# Nanobody mutations against a Micrarchaeota iron-molybdenum cofactor biosynthesis protein

The nanobody covered a surface made largely of loops, with a helix contributing proline and lysine side chains and a strand contributing an aspartate. The target was a dinitrogenase iron-molybdenum cofactor biosynthesis protein from a Micrarchaeota archaeon, possibly a single domain of it. Nothing was measured in the laboratory: all structures and effects on binding were computed.

Target sequence: MKAIVPSQTPSMDSKLSPVFGRCPYFMLVEIEGGKVVGNTAVPNEAANQQGGAGVAAAQAAHDQGATTLIAGTVGPKAFSALESFGIEVYDSTSGTVQENVDAFLQGKLPKANPGSHAGFLKK

Starting nanobody sequence: QVQLVESGGGLVQAGGSLRLSCAASGFTSDIYWMYWYRQAPGKEREWVAAIENPYGDKEYADSVKGRFTISRDNAKNTVYLQMNSLKPEDTAVYYCYVYAGGKYWGQGTQVTVSA

Here is the predicted structure of the unmutated complex.
Amino acid sequence: MKAIVPSQTPSMDSKLSPVFGRCPYFMLVEIEGGKVVGNTAVPNEAANQQGGAGVAAAQAAHDQGATTLIAGTVGPKAFSALESFGIEVYDSTSGTVQENVDAFLQGKLPKANPGSHAGFLKK
Amino acid sequence: QVQLVESGGGLVQAGGSLRLSCAASGFTSDIYWMYWYRQAPGKEREWVAAIENPYGDKEYADSVKGRFTISRDNAKNTVYLQMNSLKPEDTAVYYCYVYAGGKYWGQGTQVTVSA
Repeated sequence: MKAIVPSQTPSMDSKLSPVFGRCPYFMLVEIEGGKVVGNTAVPNEAANQQGGAGVAAAQAAHDQGATTLIAGTVGPKAFSALESFGIEVYDSTSGTVQENVDAFLQGKLPKANPGSHAGFLKK
Repeated sequence: QVQLVESGGGLVQAGGSLRLSCAASGFTSDIYWMYWYRQAPGKEREWVAAIENPYGDKEYADSVKGRFTISRDNAKNTVYLQMNSLKPEDTAVYYCYVYAGGKYWGQGTQVTVSA
């Protein structure tokens, strides 16, 4: 599986970006058998875009083959786009990208719940 | 303690206007997205508008585009919803929502639009 994580710098030791659509970088983390088997950093080209940054970032995540996003805040339209792509969103915690990926693998991160959260309470 | 306090609801005739406020206090994390939701009797809660800080991106549900305007006073950590050209179908309890290290809802403020 492939997880995508918004990051401040292009490193697994980076703090997460608090925002998805305008984060500086994405860490792409390949996971097999419950272990990290690779990682790549890509700059987020939508970060300075005039409007639509969240949807553009969701499209980029989809184009990279991500099935999972670990993030702090995701705007309503970005969340709808991620859902339509079949990308599951998990709520991040404080710490580094590596620490958040470890928490995800241990089942410690809550899945974002569409019933009480931004962007899609209604179909 | 974390609080979201909505105000500004009331009874108004169709075609009228109201301005809702939501004051956020007690948060130790930055607030990046602030949201308005509404829930009409017998219906599910639906998203209305959202505003992002610091970039100022604003998003609206199609049903309110052109009639509602979201804005934010960062010094007061307060979000506003200016509701113009109100219709009876806008009748609902309006809720403020914030994600800031967790998910927080206000108590809601009633808006009633009479024909």

Residues were numbered sequentially along each chain, without an antibody numbering scheme.

In the starting model, the binder's CDR1 placed Tyr32 against target Pro18 and Val19, while its Trp33, Tyr35, Trp47 and Ala50 gathered around target Pro76. In CDR2, Tyr55 and Asp57 met target Arg22, and Glu59 met target Lys77. In CDR3, Tyr99 lay against target Gly72 and Thr73, and Lys103 formed a salt bridge with target Asp91. Each variant was built on, and compared with, the current lead, initially this starting design.

## W33F

W33F was disfavored by the calculation. The binder's Trp33, in CDR1, had rested on target Gly75 and Pro76, and with phenylalanine the complex could not be modelled confidently. Glycine and proline offer a shallow surface suited to a broad ring, which the smaller phenyl group may have covered less well.

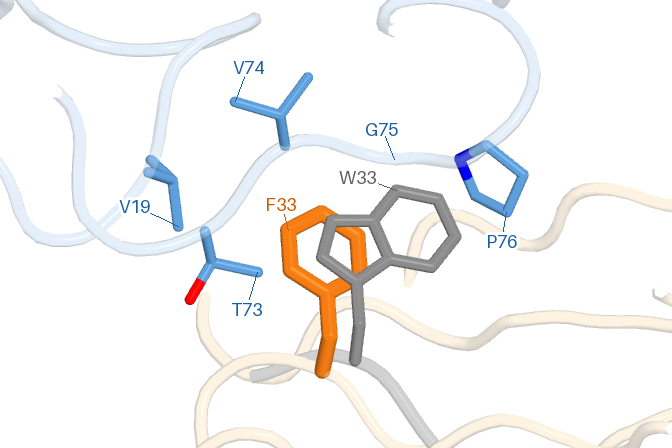
W33F near target Val19 and Thr73 to Pro76, with the old side chain gray, the new one orange and target residues blue. Each close-up shows one of several predicted models, with close polar atoms joined by dashes; the text follows the consensus of the predictions, so the two can differ.

## E52M and Y55K

Computed binding went down with the CDR2 pair E52M and Y55K, and the nanobody's placement became uncertain. Binder Glu52 had only grazed target Val19, whereas Tyr55 had lain against target Arg22. Putting lysine beside that arginine while removing a nearby acid could have caused repulsion, though neither mutation was tried alone.

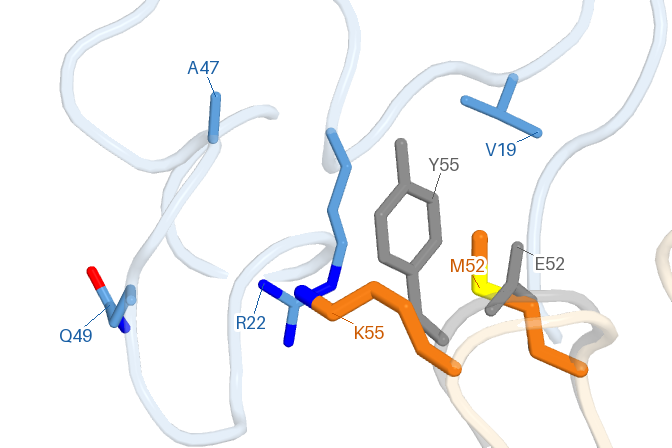
E52M and Y55K, laid onto the earlier design's pose, near target Val19, Arg22, Ala47 and Gln49.

## Y55P and D57T

The variant carrying Y55P and D57T was inferior by the score. Both CDR2 residues had engaged target Arg22, Tyr55 through packing and Asp57 through a salt bridge. Proline and threonine supply neither an aromatic face nor a negative charge, which may explain why no reliable binding geometry emerged.

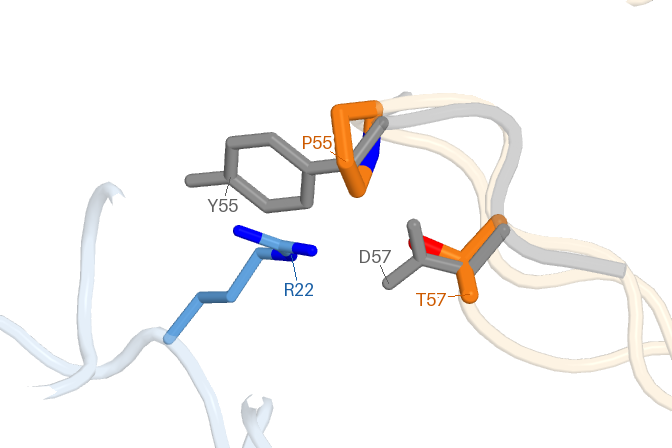
Y55P and D57T beside target Arg22.

## E59R

E59R was predicted to be deleterious. Binder Glu59, in CDR2, had leaned on target Lys77 and hydrogen-bonded to its backbone, but the arginine variant had no dependable pose. The charge reversal probably suited this spot poorly, since binder Lys65 already held a positive charge near Lys77.

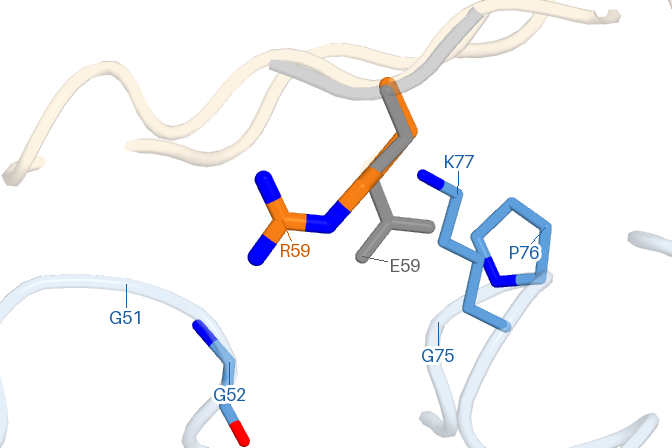
E59R, laid onto the earlier design's pose, near target Gly75, Pro76 and Lys77.

## A100L

The calculation favored A100L, which became the current lead. Neither alanine nor leucine at this CDR3 position touched the target consistently, so the effect was presumably indirect. The neighboring Tyr99 left target Gly72 to pack against and hydrogen-bond with target Asp91. Binder Glu59 also gained contact with target Pro76, while binder Tyr37 lost target Leu121. The larger side chain may have shifted how CDR3 sat.

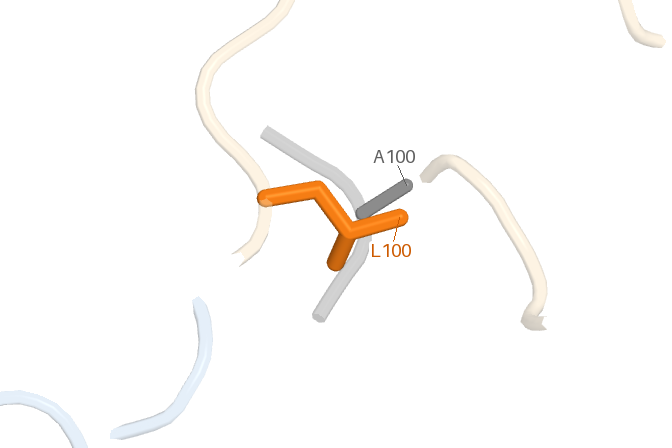
A100L, with no target residue close enough to be drawn.

## Y99L

With Y99L, computed binding fell sharply. In the current lead, the binder's CDR3 Tyr99 both packed against target Asp91 and hydrogen-bonded to it. Leucine keeps some hydrophobic bulk but has no hydroxyl to offer a carboxylate, and the model could not settle on a complex.

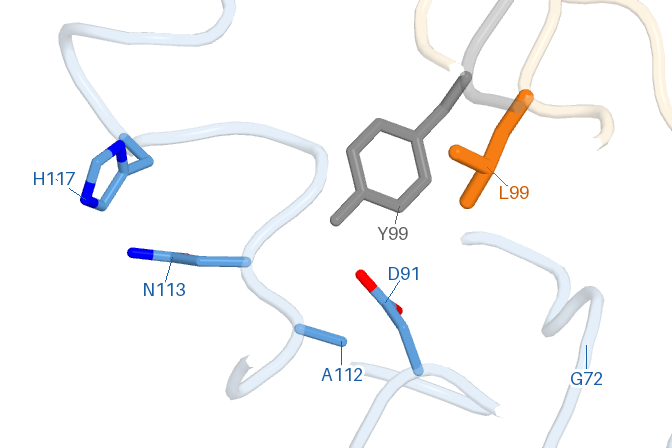
Y99L near target Gly72, Asp91, Ala112, Asn113 and His117.

## Y99N

Y99N was strongly disfavored by the calculation and likewise left the pose unresolved. Asparagine can donate a hydrogen bond, but it is much shorter than tyrosine. Polarity alone therefore seemed insufficient, and reaching target Asp91 probably required the length of the ring as well.

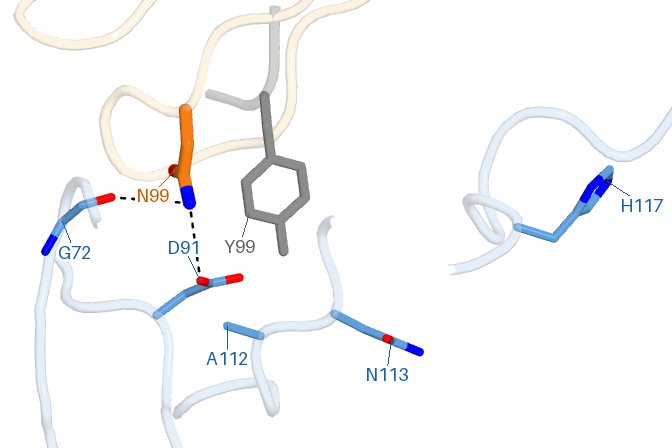
Y99N near target Gly72, Asp91, Ala112, Asn113 and His117.

## W33M and K103H

Together, W33M and K103H were far inferior by the score. Binder Trp33 had covered target Val74, Gly75 and Pro76, while Lys103 in CDR3 had no lasting target contact in this lead. No trustworthy complex was obtained. Replacing the flat indole with flexible methionine was a plausible cause, consistent with W33F, but the histidine could also have contributed.

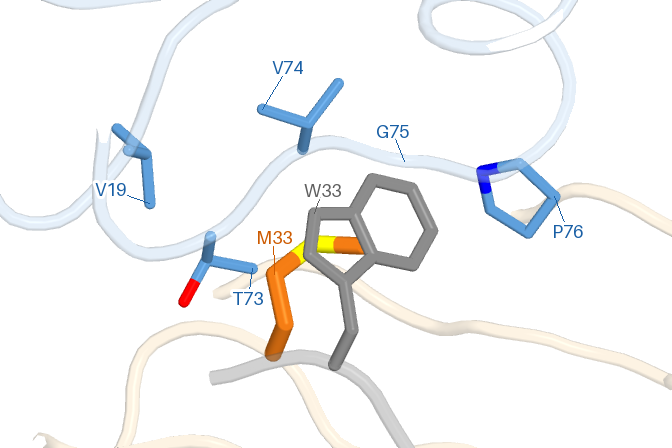
W33M near target Val19 and Thr73 to Pro76.

## K103F

K103F lowered computed binding. Binder Lys103 had no persistent partner on the target, yet phenylalanine there left the nanobody without a well-defined placement. The contacts did not explain this result.

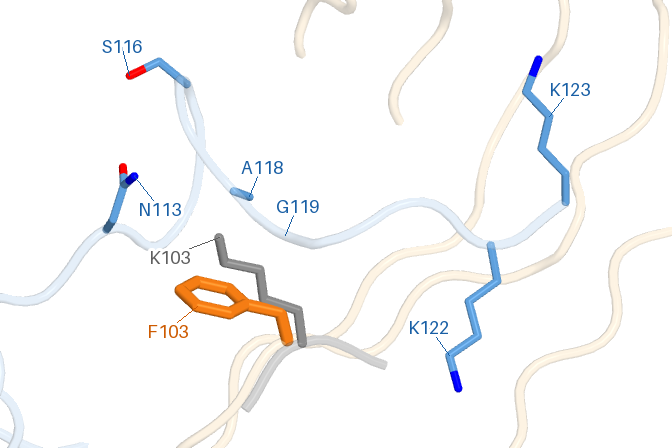
K103F near target Asn113, Ser116, Ala118, Lys122 and Lys123.

## Y35Q

Y35Q was predicted to be strongly beneficial and joined A100L in the current lead. Glutamine at this CDR1 position packed against target Pro76, as tyrosine had. Elsewhere, the backbone of binder Tyr60 gained a hydrogen bond to target Lys77, and binder Glu59 lost its contact with Pro76. The slimmer side chain may have let the surfaces settle together more comfortably, although these small contact changes hardly accounted for so large a gain.

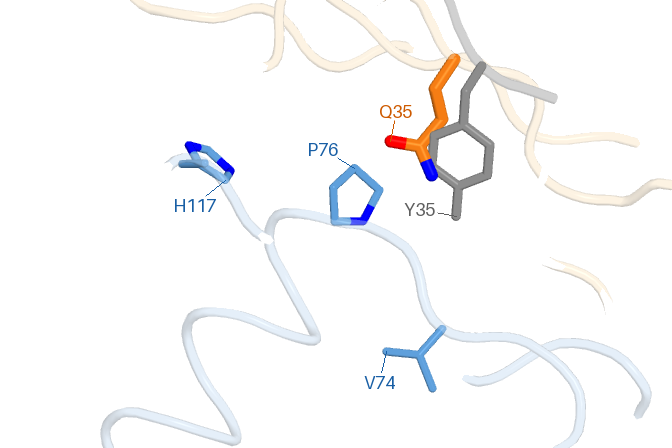
Y35Q near target Val74, Pro76 and His117.

## E59Y and K103R

Computed binding dropped steeply when E59Y was combined with K103R, and the pose became unreliable. Binder Glu59 had held target Lys77 through packing and a backbone hydrogen bond, and binder Lys103 now rested on target Asn113. Arginine preserved the charge at 103, whereas tyrosine removed the acid at 59. The latter was the likelier problem, but the pairing left this open.

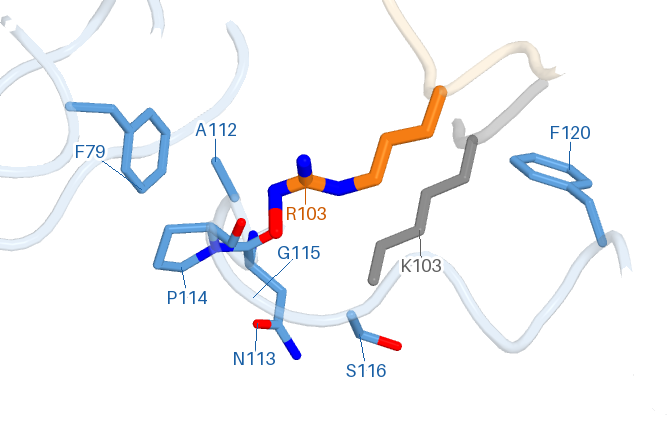
K103R near target Phe79, Ala112 to Ser116, and Phe120.

## D57E and Y99L

The calculation strongly disfavored D57E with Y99L, and gave no credible pose. Binder Asp57 had packed against target Arg22 and formed a salt bridge with it. In this lead, binder Tyr99 lay along target Asp91, Ala112, Asn113 and Pro114, hydrogen-bonding to Asp91 and the Asn113 backbone. Because Y99L alone had already caused a large predicted loss, the variant said little about the longer acid at 57.

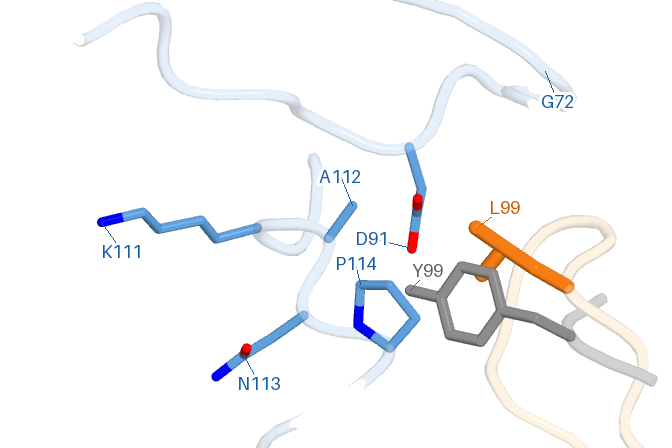
Y99L near target Gly72, Asp91 and Lys111 to Pro114.

## Y99T

Y99T was predicted to be highly deleterious. A pose survived, but the short threonine only brushed target Thr73 and made none of tyrosine's contacts with Asp91 or the Ala112 to Pro114 loop. Binder Lys103 picked up a hydrogen bond to the target's Asn113 backbone, while binder Tyr32 lost target Thr73 and binder Tyr60 lost its bond to target Lys77. A hydroxyl so close to the main chain apparently could not substitute.

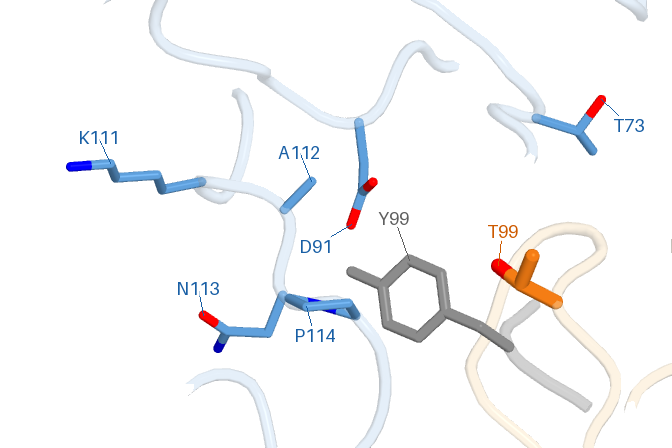
Y99T near target Thr73, Asp91 and Lys111 to Pro114.

## Y99M

By the score, Y99M was far inferior. Methionine made only glancing contact with target Thr73 and Asp91, and neither of tyrosine's hydrogen bonds remained. Binder Tyr37 gained contact with target Gly115, but binder Tyr32 lost target Thr73 and binder Tyr97 lost a hydrogen bond to the target's Pro114 backbone. Length without a ring and a polar tip seemed inadequate too.

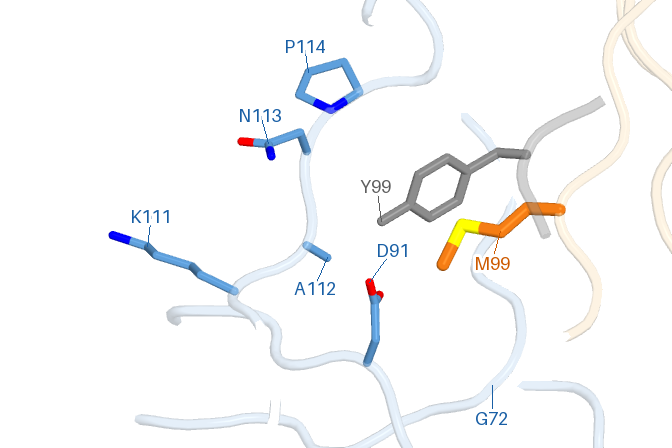
Y99M near target Gly72, Asp91 and Lys111 to Pro114.

## E59F and Y99L

Pairing E59F with Y99L sent computed binding far down. Neither new side chain could make the hydrogen bonds of the old one, from binder Glu59 to target Lys77 or from binder Tyr99 to target Asp91 and Asn113. The complex could not be placed with confidence, and the effect of phenylalanine could not be separated from that of leucine.

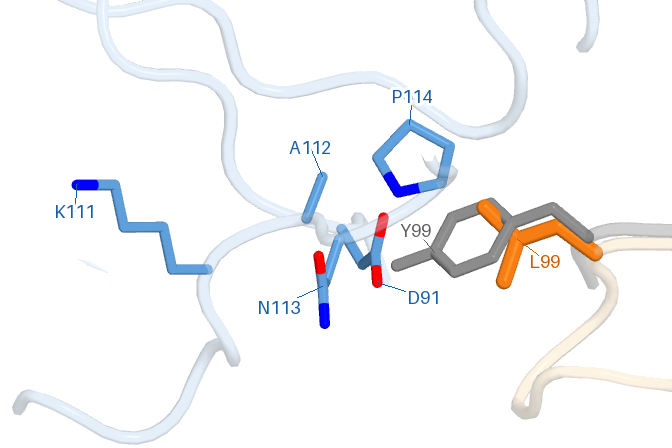
Y99L, laid onto the earlier design's pose, near target Asp91 and Lys111 to Pro114.

## G101K and K103S

Computed binding went up with G101K and K103S, and both CDR3 mutations entered the current lead. Binder Gly101 had scarcely reached target Asp91, whereas Lys101 hydrogen-bonded to the backbone of target Ser92. Ser103 only skimmed target Asn113 to Gly115, where lysine had packed against Asn113. Binder Tyr97 and Trp105 both gained packing against target Gly115, and the Tyr97 hydrogen bond moved from the backbone of Pro114 to that of Gly115.

The pair effectively moved a positive charge toward the Asp91 region and may have made room for the Gly115 loop to approach. Neither mutation could be credited separately.

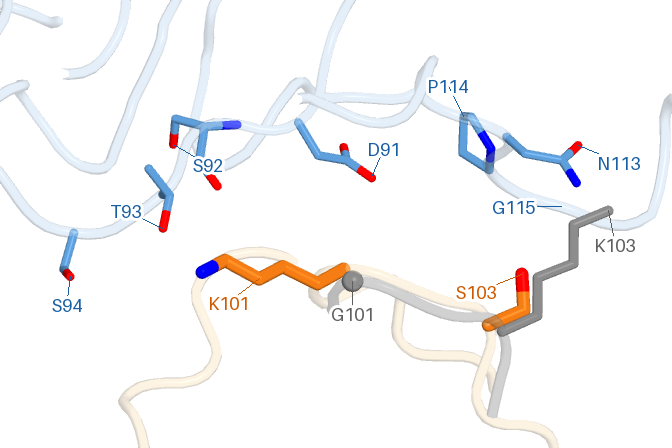
G101K and K103S near target Asp91 to Ser94 and Asn113 to Gly115.

## Y99L

On this background, Y99L was predicted to be severely deleterious. Binder Tyr99 had still bridged target Asp91 and the Ala112 to Pro114 loop, and with leucine no convincing pose was found. The added contacts at Ser92 and Gly115 evidently did not compensate.

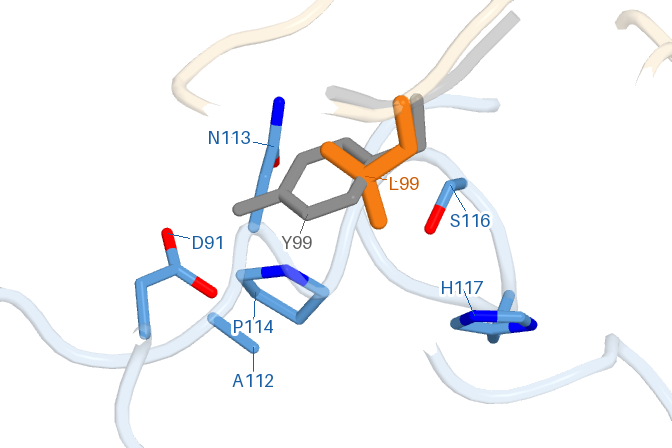
Y99L near target Asp91, Ala112, Asn113, Pro114, Ser116 and His117.

## The resulting design

The best design overall carried Y35Q, A100L, G101K and K103S. It was far superior to the starting nanobody by the score, and its interface was modelled with confidence.

Final nanobody sequence: QVQLVESGGGLVQAGGSLRLSCAASGFTSDIYWMQWYRQAPGKEREWVAAIENPYGDKEYADSVKGRFTISRDNAKNTVYLQMNSLKPEDTAVYYCYVYLKGSYWGQGTQVTVSA

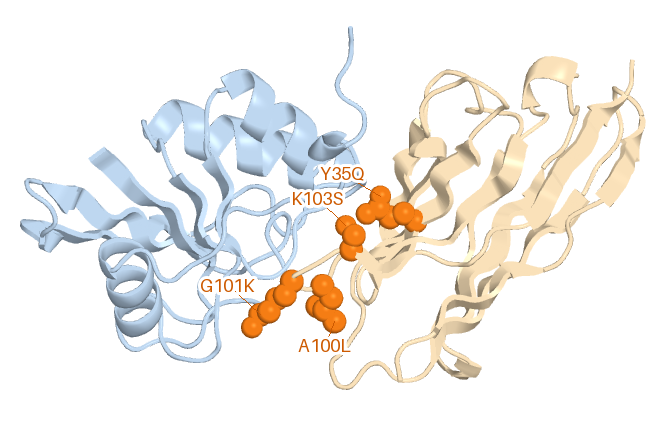
The whole final complex, with the target pale blue, the binder pale orange and side chains that differ from the start as orange spheres.

## What the predictions favored on this target

The clearest predicted preference was for tyrosine at binder position 99, where a ring with a polar tip could span target Asp91 and the Ala112 to Pro114 loop. Leucine, asparagine, threonine and methionine were all strongly disfavored. Around it, the predictions favored leucine at 100 and the combination of lysine at 101 with serine at 103, with Tyr97 and Trp105 lying against target Gly115. Phenylalanine at 103 was disfavored.

At target Gly75 and Pro76, the predictions favored the broad ring of binder Trp33 over phenylalanine, and glutamine over tyrosine at 35. Binder Trp47 and Ala50 completed that patch, and Tyr32 covered target Pro18, Val19 and Thr73, though these three binder positions were never varied.

Near the target's basic residues, the predictions favored keeping binder Glu59 at Lys77 and binder Tyr55 and Asp57 at Arg22, although the evidence for the last two came only from paired mutations. The changes to avoid, by the calculation, were added positive charge on this CDR2 face and smaller replacements for the rings at 33 and 99.